# Side-chain changes in a nanobody directed at a DeoR-type helix-turn-helix domain

A lysine near the C-terminus marks one edge of the site examined here, offering both a positive charge and a long aliphatic stem. It belongs to an HTH deoR-type domain-containing protein from a Flavobacteriia bacterium, for which a 116-residue nanobody was the starting binder. All structures and changes in binding described here were computed, and none was measured.

Target sequence: MYFLDKLNVLTQRLDAKYDVFKSKGRYLNERQKEIKEYLIINQPLKISDIAKRFENININTIKKDLQYMKKEQIIISVGKGKGTIYLIEKEK

Starting nanobody: EVQLQASGGGLVQAGGSLRLSCAASRSISDFYLMGWYRQAPGKQRELVASINFLGITNYPDSVKGRFAISRDNAENTVYLQMNSLKPEDTAVYYCNTIEEGKGQFWGQGTQVTVSS

The two are predicted to dock like this:
Amino acid sequence: MYFLDKLNVLTQRLDAKYDVFKSKGRYLNERQKEIKEYLIINQPLKISDIAKRFENININTIKKDLQYMKKEQIIISVGKGKGTIYLIEKEK
Amino acid sequence: EVQLQASGGGLVQAGGSLRLSCAASRSISDFYLMGWYRQAPGKQRELVASINFLGITNYPDSVKGRFAISRDNAENTVYLQMNSLKPEDTAVYYCNTIEEGKGQFWGQGTQVTVSS
């Protein structure tokens, strides 16, 4: 019983961390979720890298997506102009 | 401001190996990303390896399978193991880091020269 109780507490802590991580994506449309997942695996990315992956999407739409995702603290950007790179924001 | 010191470069024959080190002046456990870039004369600086705060690594196809990035948080050091080196790997290698709220920081370069 004592061991199973400790295992349940650990499992609940892992689930809570997972839920917090997932909640940052709750206001993303499907395209924005795809951009987020692509960043998680392939960061650091420039907008040209993202546009290349999502070549069927107008680049201004991608720029608006990135601006929204920055505002919502899903991603960060570093640098200026063509050298700007995008990364996933850390959990607090 | 974090200081980064890259070392381990040198002259090596094609097919050989080198290990680069990048020592940070403070803890690296909280950095968003640490990476290795290279720049050959007359070329743009290009990423050759990165490791993010989740431990996910990334490599361009030109070095995938030959280069491996790793970190040692206790020593505040990031490593680049370079195997099966080719003359086209000849470049100055730079480490960098991305720190929350502060942007990118670059170390001094270390020269890697691969002779045929």

Numbering is sequential along each chain and follows no antibody scheme. In the starting model, the nanobody's CDR1 lay against the target's Lys90 and Glu89 and the neighbouring strand residues Ile76 and Leu87. CDR2 met a helix end (target Ile40 to Asn42) and the following Gln43, while CDR3 reached target Val78 and Ile85. Every mutation was in the nanobody, and each variant was compared with its parent, the best design up to that point.

## 1. Y32R/L33F/E99D

Computed binding went down with Y32R/L33F/E99D. In the parent's CDR1, Tyr32 packed against target Ile76, Leu87, Glu89 and Lys90 and hydrogen-bonded to Glu89, while Leu33 rested on target Gln43, Pro44 and Leu87. Glu99 in CDR3 had no stable contact. The variant could not be placed reliably; disturbed CDR1 packing was a plausible cause, and the parent was kept.

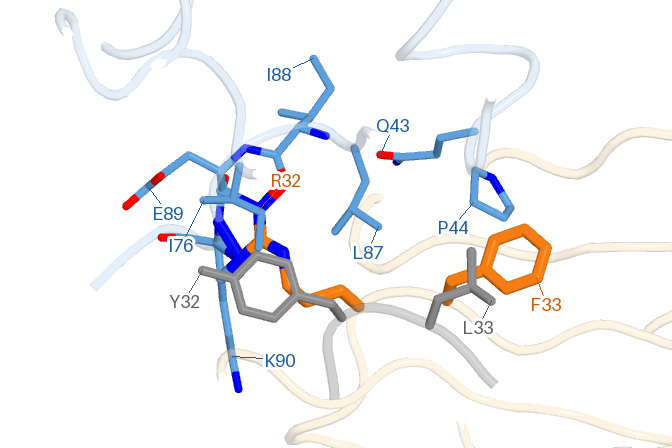
Y32R and L33F near target Pro44, Ile76, Leu87 and Glu89, with old side chains gray, new ones orange and target residues blue. The close-ups each come from a single predicted structure, whose polar contacts are dashed; the description keeps to bonds found in a majority of the models.

## 2. D30Q/N52Y

D30Q/N52Y was predicted to destabilize the complex and was dropped. Asp30 in CDR1 had formed a backbone hydrogen bond with target Lys90, and Asn52 in CDR2 had leaned on target Gln43. With no dependable model of the variant, the loss of a charge near the lysine could not be separated from possible crowding by the tyrosine.

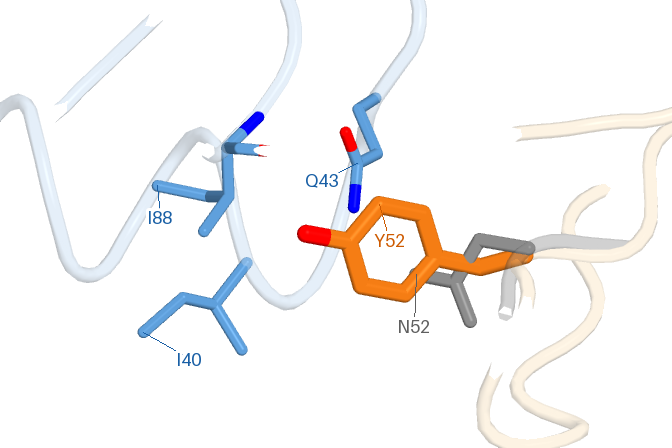
N52Y superimposed on the parent's pose, with target Ile40, Gln43 and Ile88.

## 3. Y32W/N52R/Q104Y

The combination Y32W/N52R/Q104Y was predicted to be harmful. It enlarged three contacting side chains at once: Tyr32 in its patch beside target Glu89, Asn52 on target Gln43, and CDR3's Gln104 on target Val78. The added bulk may not have fitted, although the binding mode was too uncertain to show this. The parent remained in place.

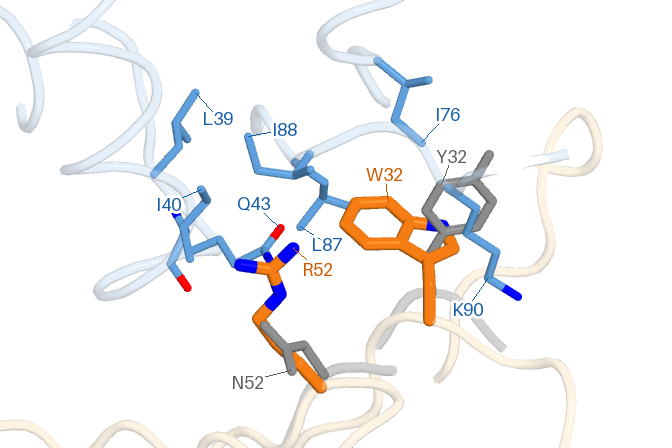
Y32W and N52R overlaid on the parent's pose, near target Gln43, Ile76, Leu87 and Lys90.

## 4. Y32R

Y32R alone lowered computed binding and was discarded. Arginine might in principle pair with target Glu89, but it lacks the ring that lay against target Ile76 and Leu87, and it brings positive charge near target Lys90. No convincing complex emerged, suggesting that a possible ion pair could not replace tyrosine's combination of packing and hydrogen bonding.

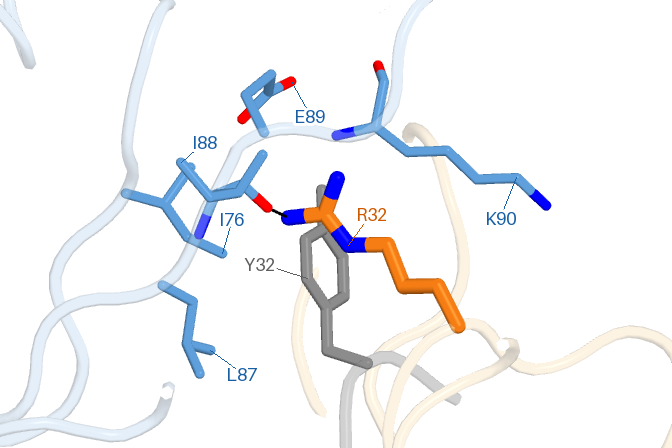
Y32R among target Ile76, Leu87, Ile88, Glu89 and Lys90.

## 5. F31G

F31G was predicted to be harmless, leaving computed binding about where it was. Phe31 in CDR1 only grazed target Lys90, and glycine did the same. Unlike its neighbour at position 32, this aromatic ring apparently contributed little to the interface. With nothing gained, Phe31 was retained.

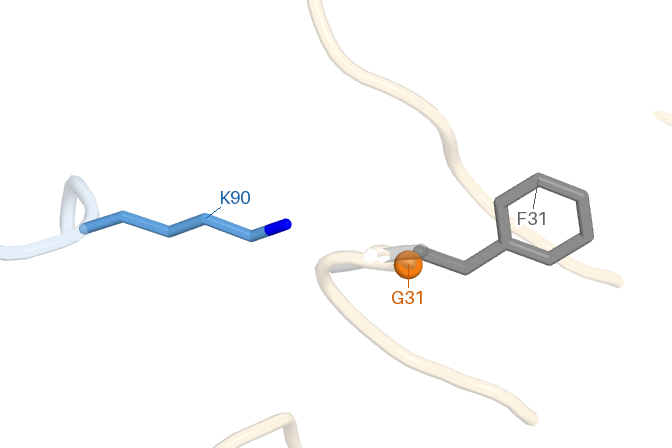
F31G beside target Lys90.

## 6. Y32W/L33H/F53V

With Y32W/L33H/F53V, computed binding fell, and the parent was again kept. Besides replacing Tyr32, the variant put a polar ring where Leu33 had met target Pro44 and Leu87, and shortened CDR2's Phe53, which had packed on target Lys90. Any of these could have weakened nonpolar packing, but the variant had no trustworthy pose in which to distinguish them.

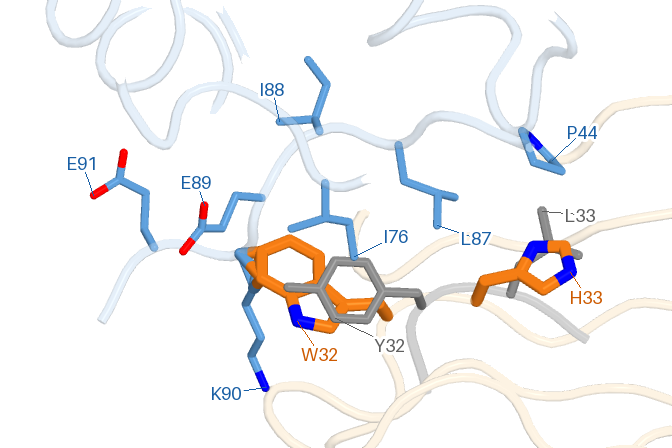
Y32W and L33H with target Pro44, Ile76, Leu87, Glu89 and Lys90.

## 7. M34L/E100D

M34L/E100D was predicted to stabilize the complex and became the new parent. Glu100 in CDR3 had sat near the like-charged target Glu89, whereas the shorter aspartate made no persistent contact. Position 34 in CDR1 had no steady contact with either side chain. Relief of repulsion was the likeliest explanation, although neither mutation was tested alone.

Elsewhere, the nanobody's Asn58 exchanged a hydrogen bond to the backbone of target Asn42 for one to that of Ile41. Leu33 lost its packing on target Gln43, and Ile98 lost its packing on target Ile85.

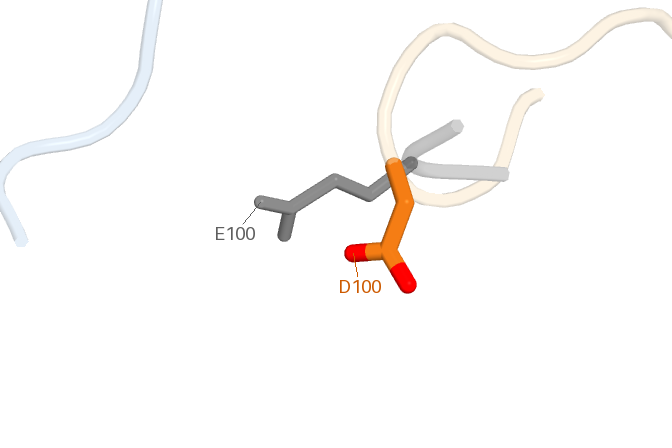
E100D, with no target residue near enough to be drawn.

## 8. F31Y/Y32D

F31Y/Y32D reduced computed binding and was not carried forward. Position 31 had only brushed target Lys90, so suspicion fell mainly on Y32D, which removed the ring from target Ile76 and Lys90 and introduced a carboxylate near target Glu89. This remained an inference, since the mutations came together and the variant's placement was unreliable.

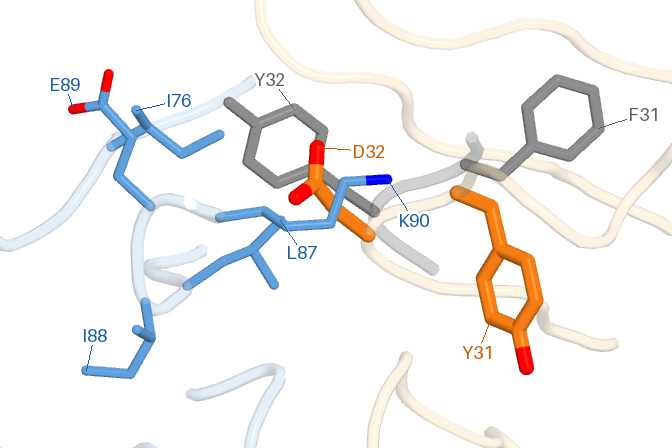
F31Y and Y32D near target Ile76, Leu87, Glu89 and Lys90.

## 9. D30E/F53L/G101F

Computed binding dropped sharply with D30E/F53L/G101F, which was set aside. In the parent, Asp30 had its backbone hydrogen bond with target Lys90, Phe53 packed on target Ile88 and Lys90, and CDR3's Gly101 skimmed target Ile76, Ser77 and Val78. No credible pose was obtained. A phenyl ring so close to the strand may have clashed, and leucine may have covered less of the surface under Phe53.

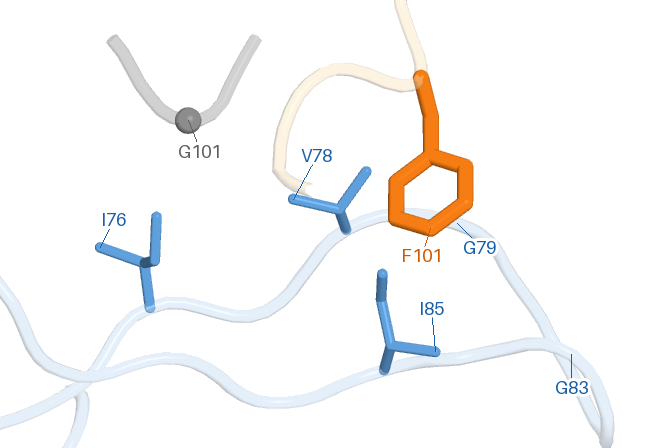
G101F placed on the parent's pose, with target Ile76, Val78, Gly79 and Ile85.

## 10. F31Y/N52F/F53L

F31Y/N52F/F53L was predicted to be strongly harmful and was likewise rejected. In this parent, Asn52 hydrogen-bonded to the backbone of target Ile40 and packed on Gln43; a phenylalanine side chain cannot form that bond and needs more room. The variant also removed the Phe53 ring from target Ile88 and Lys90 and altered the peripheral Phe31. Its position on the target was unresolved, leaving each mutation's share unknown.

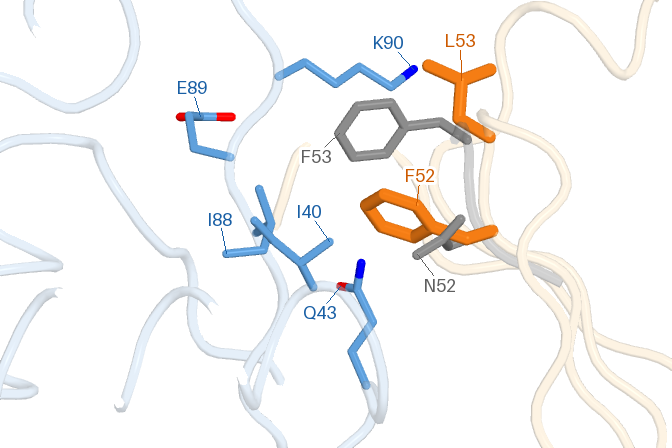
N52F and F53L superimposed on the parent's pose, near target Ile40, Gln43, Ile88 and Lys90.

## 11. D30L/L33Y/N58I

D30L/L33Y/N58I was predicted to destabilize the complex severely, so the parent stood. Asn58 in CDR2 had hydrogen-bonded to the backbone of target Ile41 and Gln43 and packed on Asn42, a polar role that isoleucine cannot fill. The variant also removed the charge near target Lys90 and put a bulky ring where Leu33 had touched target Pro44 and Leu87. All were plausible liabilities, but no reliable complex was available to confirm them.

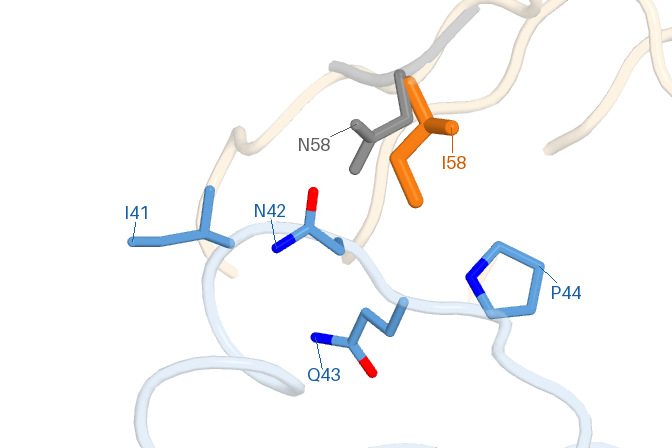
N58I overlaid on the parent's pose, with target Ile41, Asn42, Gln43 and Pro44.

## 12. L33M/I98V/G101A

Computed binding went up with L33M/I98V/G101A, and all three mutations were carried forward. Met33 preserved the packing on target Pro44 and Leu87, and Val98 in CDR3 stayed on Leu87. Ala101 packed on target Ile76, which glycine had only skimmed, and the nanobody's Gln104 gained contact with target Ile85. Modest aliphatic adjustments seemed to suit this nonpolar surface, though none could be credited individually.

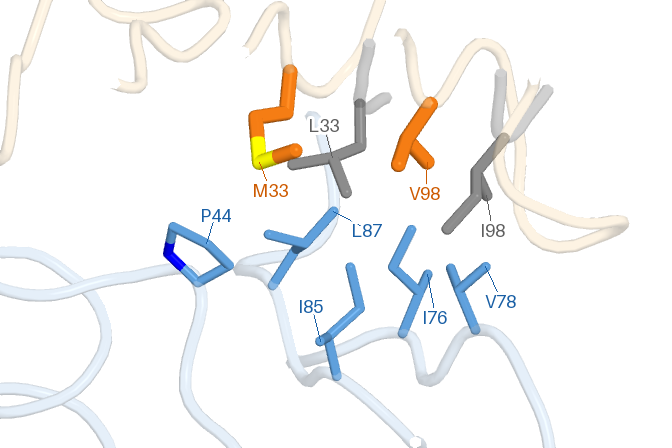
L33M and I98V against target Pro44, Val78, Ile85 and Leu87.

## 13. I56N

I56N was predicted to be harmful in this parent and was not adopted. Ile56 in CDR2 had packed on target Ile40 and Ile41 at the helix end. Asparagine gave up that packing for a hydrogen bond to the Ile40 backbone, which apparently did not repay the lost nonpolar contact.

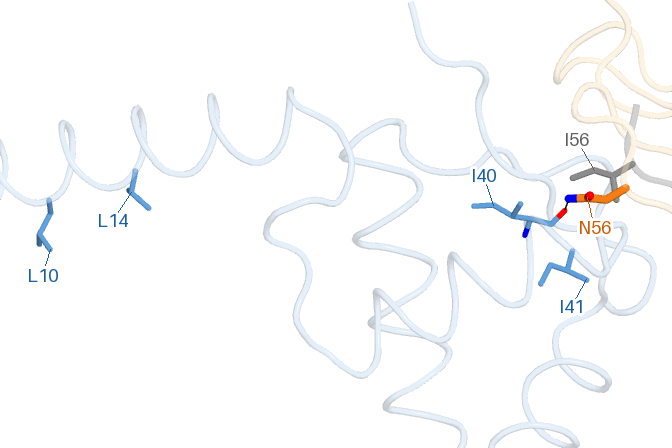
I56N near target Leu10, Leu14, Ile40 and Ile41.

## 14. N52T/T57I

The CDR2 pair N52T/T57I raised computed binding and supplied the next parent. Thr52 packed on target Gln43 as asparagine had, and Ile57 made glancing contact with target Lys6, where threonine had no steady partner. The clearer change was in CDR1: Asp30 replaced its backbone hydrogen bond to target Lys90 with a salt bridge, and Phe31 gained a backbone hydrogen bond with that lysine. The mutations may therefore have acted indirectly, by adjusting how the nanobody sat.

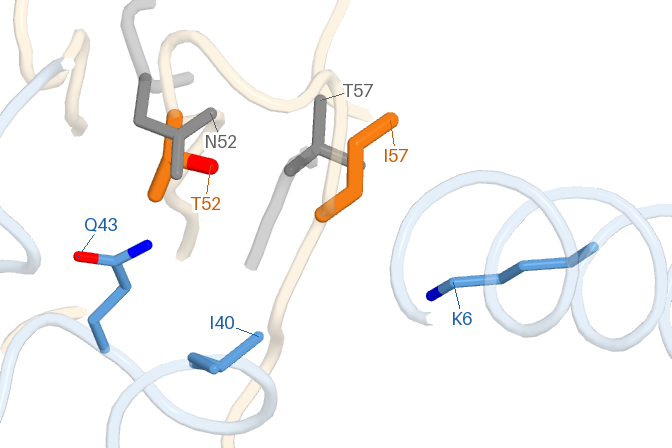
N52T and T57I with target Lys6, Ile40 and Gln43.

## 15. A101L

A101L was predicted to destabilize the complex, and alanine was kept. In this parent Ala101 lay only lightly against target Ile76, Ser77 and Val78, whereas leucine packed on Ile76. The added contact did not account for the outcome. One possibility was that a large side chain here strained CDR3, which would also fit the earlier variant containing G101F.

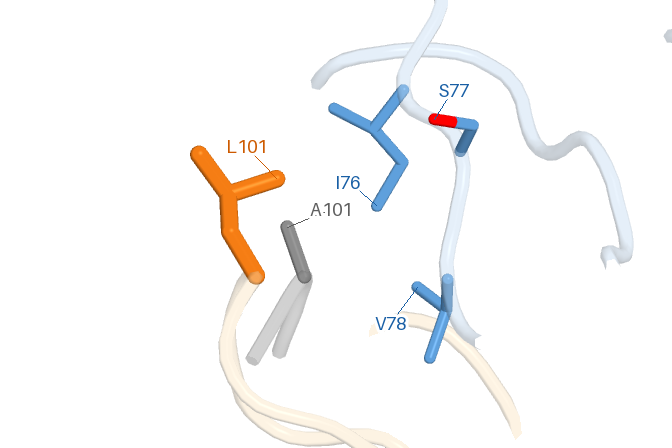
A101L beside target Ile76, Ser77 and Val78.

## 16. I56N

I56N, now made in the parent carrying Thr52 and Ile57, was predicted to be helpful and was adopted. Packing on target Leu10, Ile40 and Ile41 gave way to hydrogen bonds with the backbone of Ile40 and Ile41 and with Gln43. The nanobody's Thr52 also gained a hydrogen bond to Gln43, while its Ser50 and Met33 gained packing on target Pro44 and Ile85, respectively.

In exchange, Asn58 lost its bond to the target Ile41 backbone, framework Leu47 left target Pro44, and Val98 left target Leu87. The contrast with variant 13 suggested that asparagine paid off only when the surrounding loop let it join a fuller polar network.

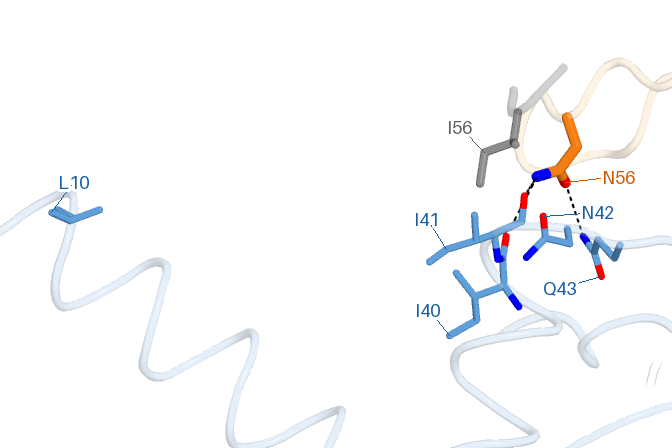
I56N with target Leu10, Ile40, Ile41, Asn42 and Gln43.

## 17. V98I/G103A/Q104E

V98I/G103A/Q104E, all in CDR3, increased computed binding and was retained. Positions 98 and 104 packed on target Val78 both before and after, and Ala103 lost glycine's faint contact with it. Elsewhere, the nanobody's Tyr32 gained a hydrogen bond to the backbone of target Lys90, and its Leu54 packed on target Ile88. The mutated residues' own contacts did not explain the gain, which may have reflected a small repositioning.

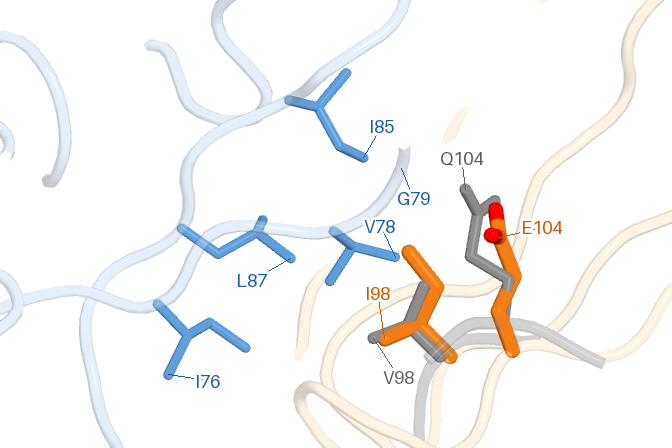
V98I and Q104E near target Ile76, Val78, Ile85 and Leu87.

## The final design and what the predictions favored

Variant 17 was the best design overall, with a confidently modelled interface and predicted binding far above that of the start. It carried L33M/M34L/N52T/I56N/T57I/E100D/G101A/G103A/Q104E, position 98 having returned to isoleucine.

Final nanobody: EVQLQASGGGLVQAGGSLRLSCAASRSISDFYMLGWYRQAPGKQRELVASITFLGNINYPDSVKGRFAISRDNAENTVYLQMNSLKPEDTAVYYCNTIEDAKAEFWGQGTQVTVSS

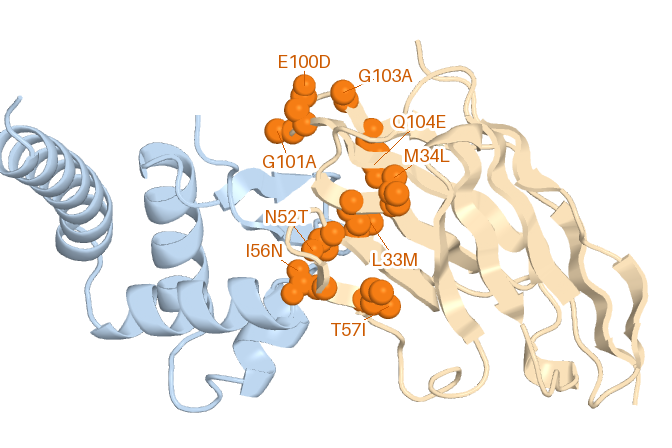
The final complex, with the target pale blue, the nanobody pale orange and side chains that differ from the start as orange spheres.

Around target Glu89 and Lys90, the predictions favored a tyrosine at nanobody position 32, which hydrogen-bonded to both while packing on target Ile76 and Leu87. Asp30 supplied a countercharge for the lysine, and Phe53 and Leu54 covered target Ile88. The side chain at position 31 appeared to matter little.

At the helix end and target Gln43, they favored compact polar residues at nanobody positions 52, 56 and 58, with Asn56 helpful only after N52T/T57I. Target Pro44, Ile76, Val78 and Ile85 were best served by aliphatic side chains of moderate or small size, namely Met33, Ile98 and Ala101, with Glu104 also resting on Val78.

The predictions argued against replacing Tyr32, enlarging position 101 beyond alanine, or letting an acidic side chain approach target Glu89. Rings at position 33, bulky residues at 52, and replacements of Asp30, Phe53 or Asn58 also appeared unfavorable, although these were tested only in combination with other mutations.